Substitutions in a nanobody designed against eIF1

The target was translation initiation factor eIF1: MSTSIENLKSFDPFADTGDDDTQSTNYIHIRCQQRNGRKTITTVQGVPAEYDLKRILKTLKKDFGCNGHINKDEELGDILQLQGDQRGKVMEFLTSALQIDKKTIQVHGF

The starting nanobody, numbered sequentially rather than by an antibody scheme, was: DVQLVESGGGLVQPGGSLRLSCAASGFTISDNNMGWFRQAPGKEREFIGAIYPGGSSPFYAISEKGRFTISRDNSKNTLYLQMNSLRPEDTAVYYCAKVDVLFRKNDGDDAYWGQGTLVTVSS

Predicted complex (target, then binder):
């Protein structure tokens, strides 16, 4: 049973055991969260400081047709927040306009 | 064999309008970051604006204040810059560019440039 042919637990697509915490400062995290009622938000954490996040926010609000703002966090840095589930659109933007390596982007669900 | 050929520059009076074209070959403009830059005599090259592959709208440097409009015609593989309300300080060589990375705080020059087209705004 534990060797269970399922092996699904050992196949967690994000289970890199989390030993990369010290290296995660190079990762961009895209999260979707449910807020009051049935509203969702998308957050983008870890965009490198060389990028102009204010200009990015202005562009994405227009292109995605959503609201958004930048949250300042003492430990995590500036976090982009967008209304709705924008995970897919954000991924495409980061890899195309910013040319960010998809391997450095982690997408999280609820 | 990547090529960018700008055209449409010339002499124009203050308050006038001009449309620049950039014909691209060797790559598809709709799959790439595309932008316009300019360089006035004795000054550094200045970012005007750009469009990214998935974007529906161009974005612009704040200093142009809505006088310039970037568009593209994917069927002609051509990028455009419409310039209105031209002023003498808009006199520069205008460059079309295939830009590697957009949205940096320092608009870096990691780009493939055309040869440029001269715009002269003479009072």
């Amino acid at each position: 049973m534990s060797t269970s042919i399922e092996n699904l637990k050992s196949f967690d697509p994000f289970a890199d055991t989390g030993d990369d915490d010290t290296q995660s400062t190079n990762y961009i995290h895209i999260r979707c969260q449910q807020r009051n009622g049935r509203k969702t938000i998308t957050t983008v954490q870890g965009v490198p400081a060389e990028y102009d996040l204010k200009r990015i926010l202005k562009t994405l609000k227009k292109d995605f047709g959503c609201n958004g703002h930048i949250n300042k966090d003492e430990e995590l840095g500036d976090i982009l927040q967008l209304q709705g589930d924008q995970r897919g659109k954000v991924m495409e933007f980061l890899t195309s306009a910013l040319q960010i390596d998809k391997k450095t982007i982690q997408v999280h669900g609820f | 064999d990547v090529q960018l050929v700008e055209s449409g520059g010339g002499l124009v009076q203050p308050g006038g309008s001009l449309r620049l074209s950039c014909a691209a070959s060797g790559f598809t403009i709709s799959d790439n970051n595309m932008g316009w830059f300019r360089q006035a005599p004795g000054k550094e090259r200045e970012f005007i604006g750009a469009i990214y592959p998935g974007g529906s709208s161009p974005f612009y440097a704040i200093s142009e204040k809505g006088r310039f409009t970037i568009s593209r015609d994917n069927s002609k593989n051509t990028l455009y810059l419409q310039m209105n309300s031209l002023r003498p300080e808009d006199t520069a060589v205008y460059y079309c560019a295939k830009v590697d990375v957009l949205f940096r705080k320092n608009d870096g020059d990691d780009a493939y440039w055309g040869q440029g087209t001269l715009v002269t705004v003479s009072s």

All structures and binding outcomes described here were predicted by computer, and none was measured.

The first mutant was N33S/K105N. In the binder's CDR1, N33 hydrogen bonded to the backbone of target A97. In CDR3, K105 bonded to the backbone of target A49 and E50 and lay against E50, Y51 and D52. The pair was predicted to diminish binding, so the starting design remained the reference, the best design so far and the basis for the next mutant. S33 only grazed the target, while N105 kept the backbone bonds but lost the packing. Both side chains may have been too short, although their effects could not be separated.

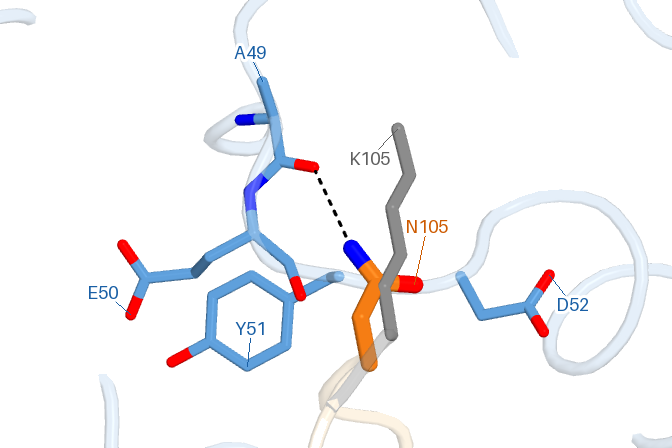
Binder K105N beside target A49, E50, Y51 and D52, with the old side chain in gray, the new one in orange and target residues in blue. Here and below, any dashes link polar atoms that lie close in one sampled model; the text counts only contacts that most of the models share.

F103L altered a CDR3 residue whose ring sat among target R55, I56, T59, F93, A97 and L98, and whose backbone paired with that of target D52. Predicted affinity decreased, and F103 was retained. Leucine preserved the backbone bond but no longer reached T59 or A97, though binder L102 now rested on A97. The smaller side chain probably filled this largely hydrophobic pocket less completely.

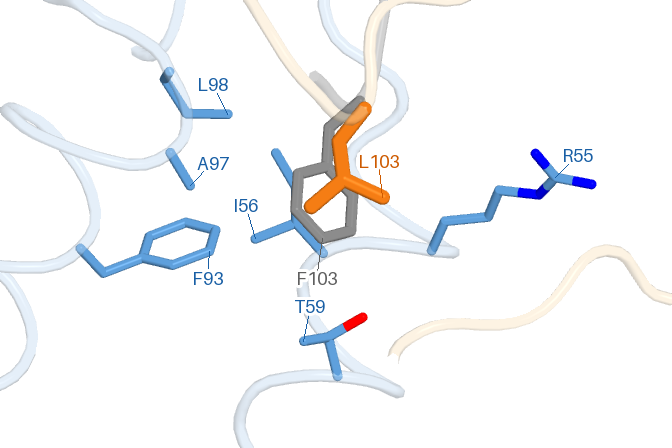
Binder F103L among target R55, I56, T59, F93, A97 and L98.

F103D replaced the same pocket-filling ring with aspartate. This mutant was expected to be a much weaker binder and was dropped. It could not be placed reliably on the target, so its contacts were unknown, but burying a short, charged side chain among nonpolar residues would likely be costly.

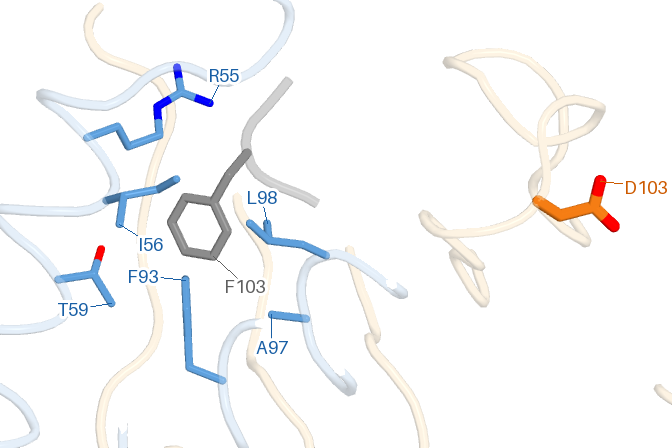
Binder F103D laid onto the reference pose, with target R55, I56, T59, F93, A97 and L98.

V101G/R104G changed two other CDR3 positions. V101 nestled against target Y51, L98 and Q99, while R104 formed a salt bridge with target E50 and leaned on Y51. Predicted affinity decreased, leaving the reference unchanged. Both glycines made only glancing contact. Binder F103 also lost A97, and K105 lost its bond to A49 and its packing on Y51, although N33 gained a bond to the backbone of target S96. The two side chains had probably helped position the loop as well as touching the target.

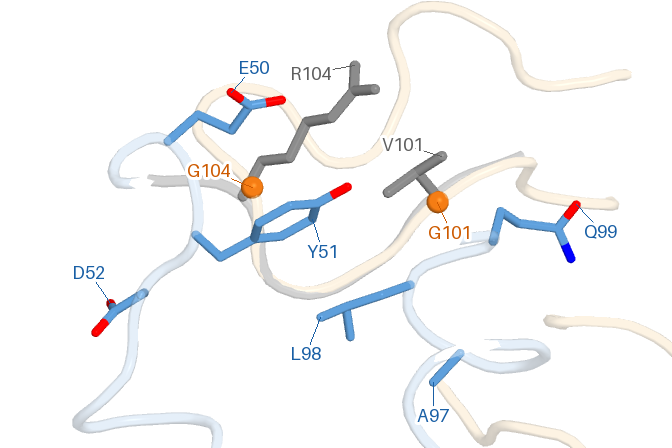
Binder V101G/R104G with target E50, Y51, D52, A97, L98 and Q99.

P53N/D100E involved P53 in CDR2, which rested on target S96, and D100 in CDR3, which only brushed target A97 and Q99. The pair was predicted to boost binding, and this mutant became the reference. N53 and E100 made much the same contacts as their predecessors, while binder Y52 gained packing against target T59. Removing the rigid proline may have let CDR2 settle, but neither substitution could be credited alone.

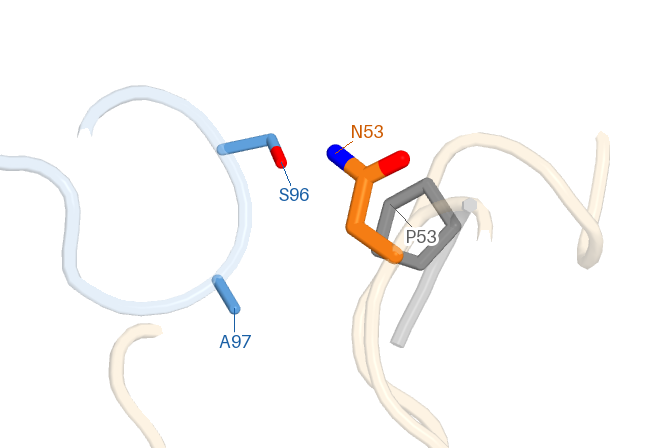
Binder P53N next to target S96 and A97.

V101Y/R104N again replaced the valine touching target Y51, L98 and Q99 and the arginine paired with target E50. Predicted affinity decreased sharply, and neither substitution was kept. Y101 scarcely met L98 and Q99, and N104 lay against E50 and Y51 without a salt bridge. Binder L102 lost its backbone bond to target A97, and F103 lost its contact there too. Tyrosine may have been too bulky for the site, with the missing charge a possible further cost.

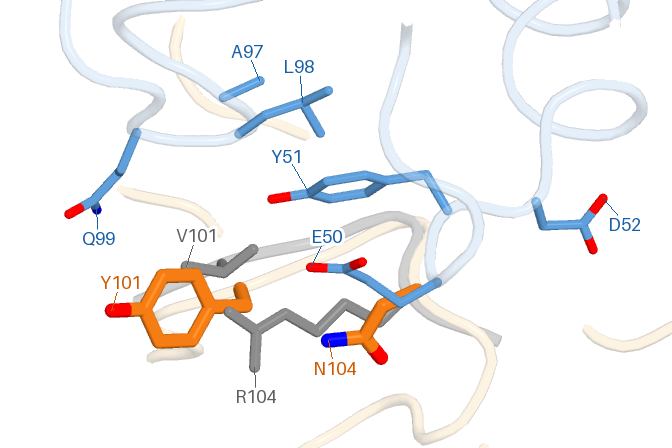
Binder V101Y/R104N with target E50, Y51, D52, A97, L98 and Q99.

F59R exchanged a CDR2 phenylalanine that lay against target R55. It was predicted to diminish binding greatly, so F59 stayed. No dependable bound arrangement emerged. One plausible explanation was that an aromatic ring can sit comfortably against arginine, whereas a second positive charge would repel it.

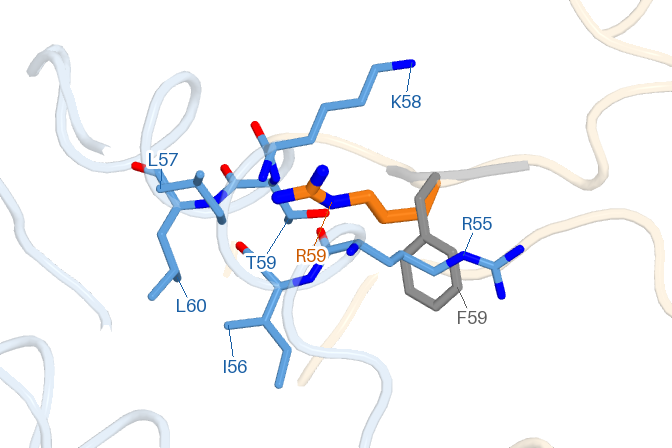
Binder F59R laid onto the reference pose, beside target residues R55 through L60.

Y52F/S57A changed two CDR2 residues that hydrogen bonded to target D63. Y52 also packed against target T59, D63, F93 and A97, and S57 against K62. The mutant was expected to be a far weaker binder and was set aside. F52 touched only S96 and A97, and A57 had no lasting contact. Binder S56 also lost its bonds to D63, and F59 came away from target R55. The hydroxyl groups around the D63 carboxylate seemed to anchor this loop, though the share of each remained unresolved.

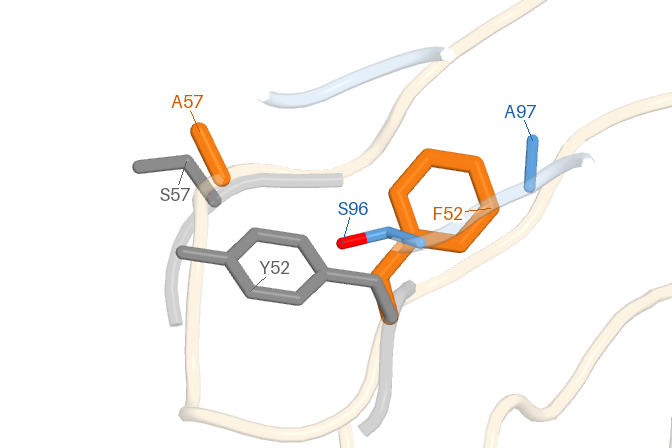
Binder Y52F/S57A near target S96 and A97, with the earlier binder laid onto the mutant's pose.

N53G removed the asparagine side chain that rested on target S96. Predicted affinity increased, and the mutant, carrying G53 and E100, became the reference. The glycine backbone hydrogen bonded to S96, and binder N33 gained a bond to the S96 backbone. The progression from proline through asparagine to glycine suggested that backbone freedom here helped the loop fit against the target helix.

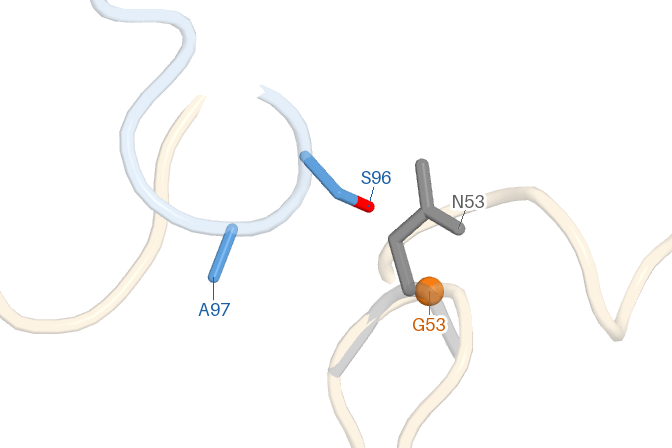
Binder N53G next to target S96 and A97.

V101S put serine in place of the valine that contacted target Y51, L98 and Q99. A large decrease in predicted affinity followed, and valine was retained. S101 merely skimmed Y51, and binder F103 again lost target A97. A small polar group was probably a poor substitute for a branched hydrocarbon against tyrosine and leucine.

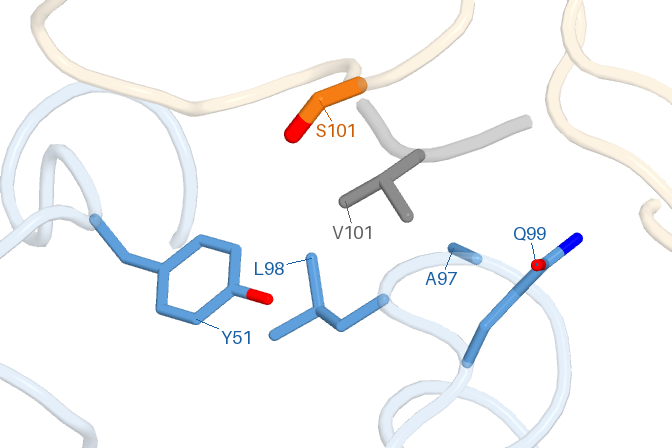
Binder V101S with target Y51, A97, L98 and Q99.

F103V replaced the ring seated among target R55, I56, T59, F93, A97 and L98. It was predicted to diminish binding severely and was not carried forward. Its position on the target was too uncertain for contacts to be read. Together with the leucine mutant, it suggested that hydrophobicity was insufficient without the reach and broad face of phenylalanine.

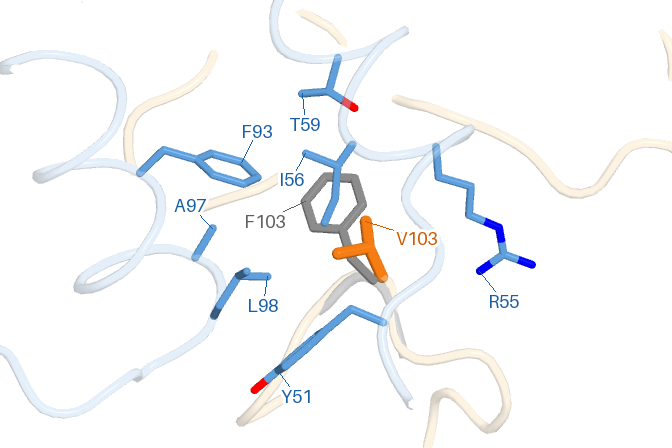
Binder F103V with target Y51, R55, I56, T59, F93, A97 and L98.

V101G, this time alone, removed the side chain lying against target Y51, L98 and Q99. The result was expected to be a much weaker binder, and the reference stood. G101 made only faint contact with target A97. Binder F103 lost A97, N33 lost its bond to target S96, and S57 lost a bond to target D63, implying that valine supported the interface beyond its own loop. The contacts did not explain why the earlier V101G/R104G had a milder effect, although that comparison used a different reference.

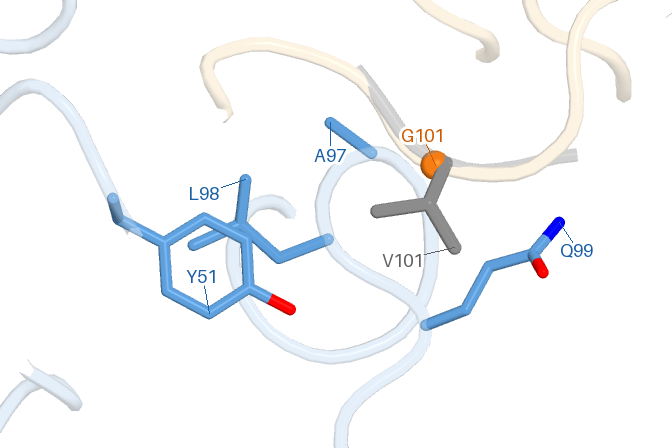
Binder V101G with target Y51, A97, L98 and Q99.

S56G/R104K altered a serine that bonded to target D63 through both backbone and side chain, and the arginine that engaged target E50 and Y51. Predicted affinity decreased markedly, and both substitutions were discarded. K104 kept the salt bridge and the packing, whereas G56 hardly reached D63 and binder S57 stopped packing against it. The contacts pointed toward the loss of serine, but a cost from lysine could not be excluded.

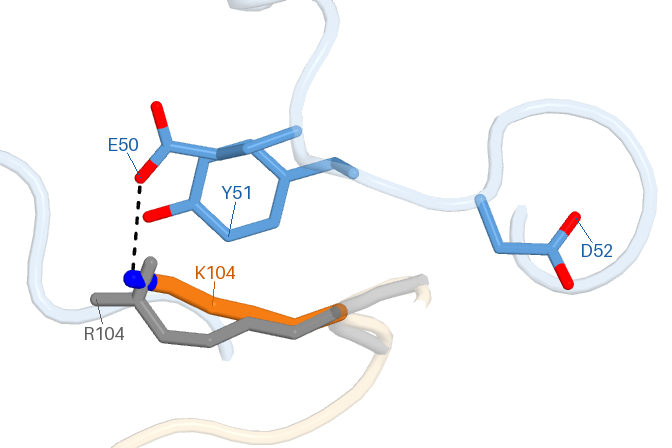
Binder R104K beside target E50, Y51 and D52.

G55Y added an aromatic side chain at a CDR2 glycine that only brushed target D63. It was predicted to diminish binding greatly, so G55 was kept. The modelled complex was too uncertain to show why. The turn may have needed a backbone shape favored by glycine, or lacked room for a ring.

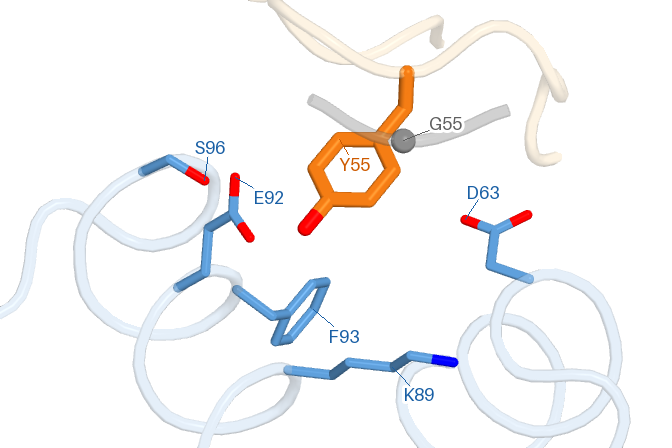
Binder G55Y with target D63, K89, E92, F93 and S96.

P58T replaced a CDR2 proline in marginal contact with target K62. This mutant was expected to be a far weaker binder and was not adopted. T58 found no consistent partner, and the binder shifted on the target. Its Y52 gained contacts with target A97 and Q99, and F59 with target F93, while N33 lost its hold on S96 and A97. Proline probably mattered here by shaping the loop.

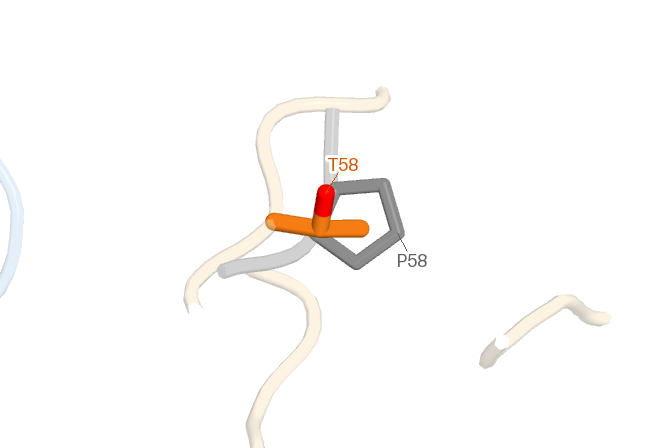
Binder P58T, with the earlier binder laid onto the mutant's pose and no target residue near enough to draw.

S56H/V101L changed the serine bonded to target D63 and the valine set against target Y51, L98 and Q99. Predicted affinity decreased steeply, and the reference was retained. H56 kept only the backbone bond to D63, and L101 made no stable contact. Binder N33 lost its bond to target S96, while L102 lost its backbone bond to A97 and F103 its packing there. Leucine may have fitted the valine site poorly, though the missing serine hydroxyl could also have contributed.

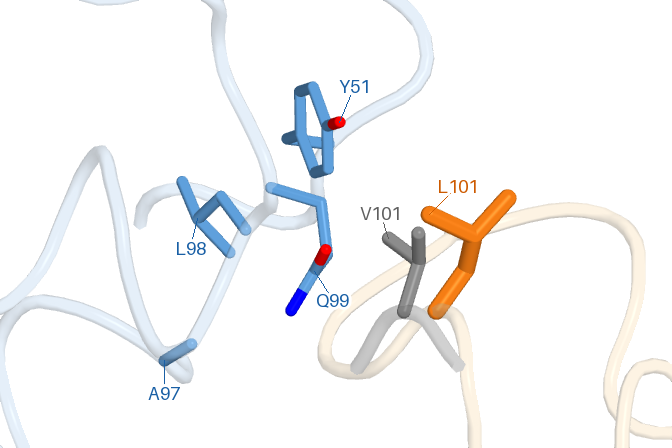
Binder V101L with target Y51, A97, L98 and Q99.

The best design overall carried P53G/D100E relative to the start and was predicted to bind far more strongly than that design: DVQLVESGGGLVQPGGSLRLSCAASGFTISDNNMGWFRQAPGKEREFIGAIYGGGSSPFYAISEKGRFTISRDNSKNTLYLQMNSLRPEDTAVYYCAKVEVLFRKNDGDDAYWGQGTLVTVSS

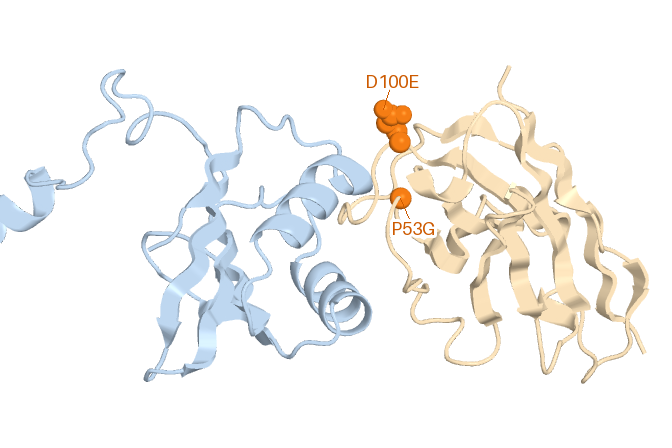
The final complex, with the target in pale blue, the binder in pale orange and side chains that differ from the start as orange spheres.

Taken together, the predictions favored a binder with closely fitted nonpolar side chains in CDR3. Phenylalanine at 103 filled the pocket lined by target I56, F93 and L98, and valine at 101 met target Y51, L98 and Q99. Every mutant that replaced either had lower predicted affinity. Nearby, the long, positive R104 and K105 suited target E50, Y51 and D52, and CDR1 N33 bonded to the backbone of target S96 and A97, although these three were changed only in paired substitutions.

In CDR2, the predictions favored hydroxyl-bearing Y52, S56 and S57 around target D63, also on evidence from pairs, along with aromatic F59 against target R55 and glycine at 53 beside target S96. E100 was carried along without its own value being established. The predictions disfavored shrinking or charging position 103, resizing position 101, stripping hydrogen bond donors from around D63 and placing a positive charge at 59. They also disfavored G55Y and P58T, both at positions that hardly touched the target but probably set the shape of the loop.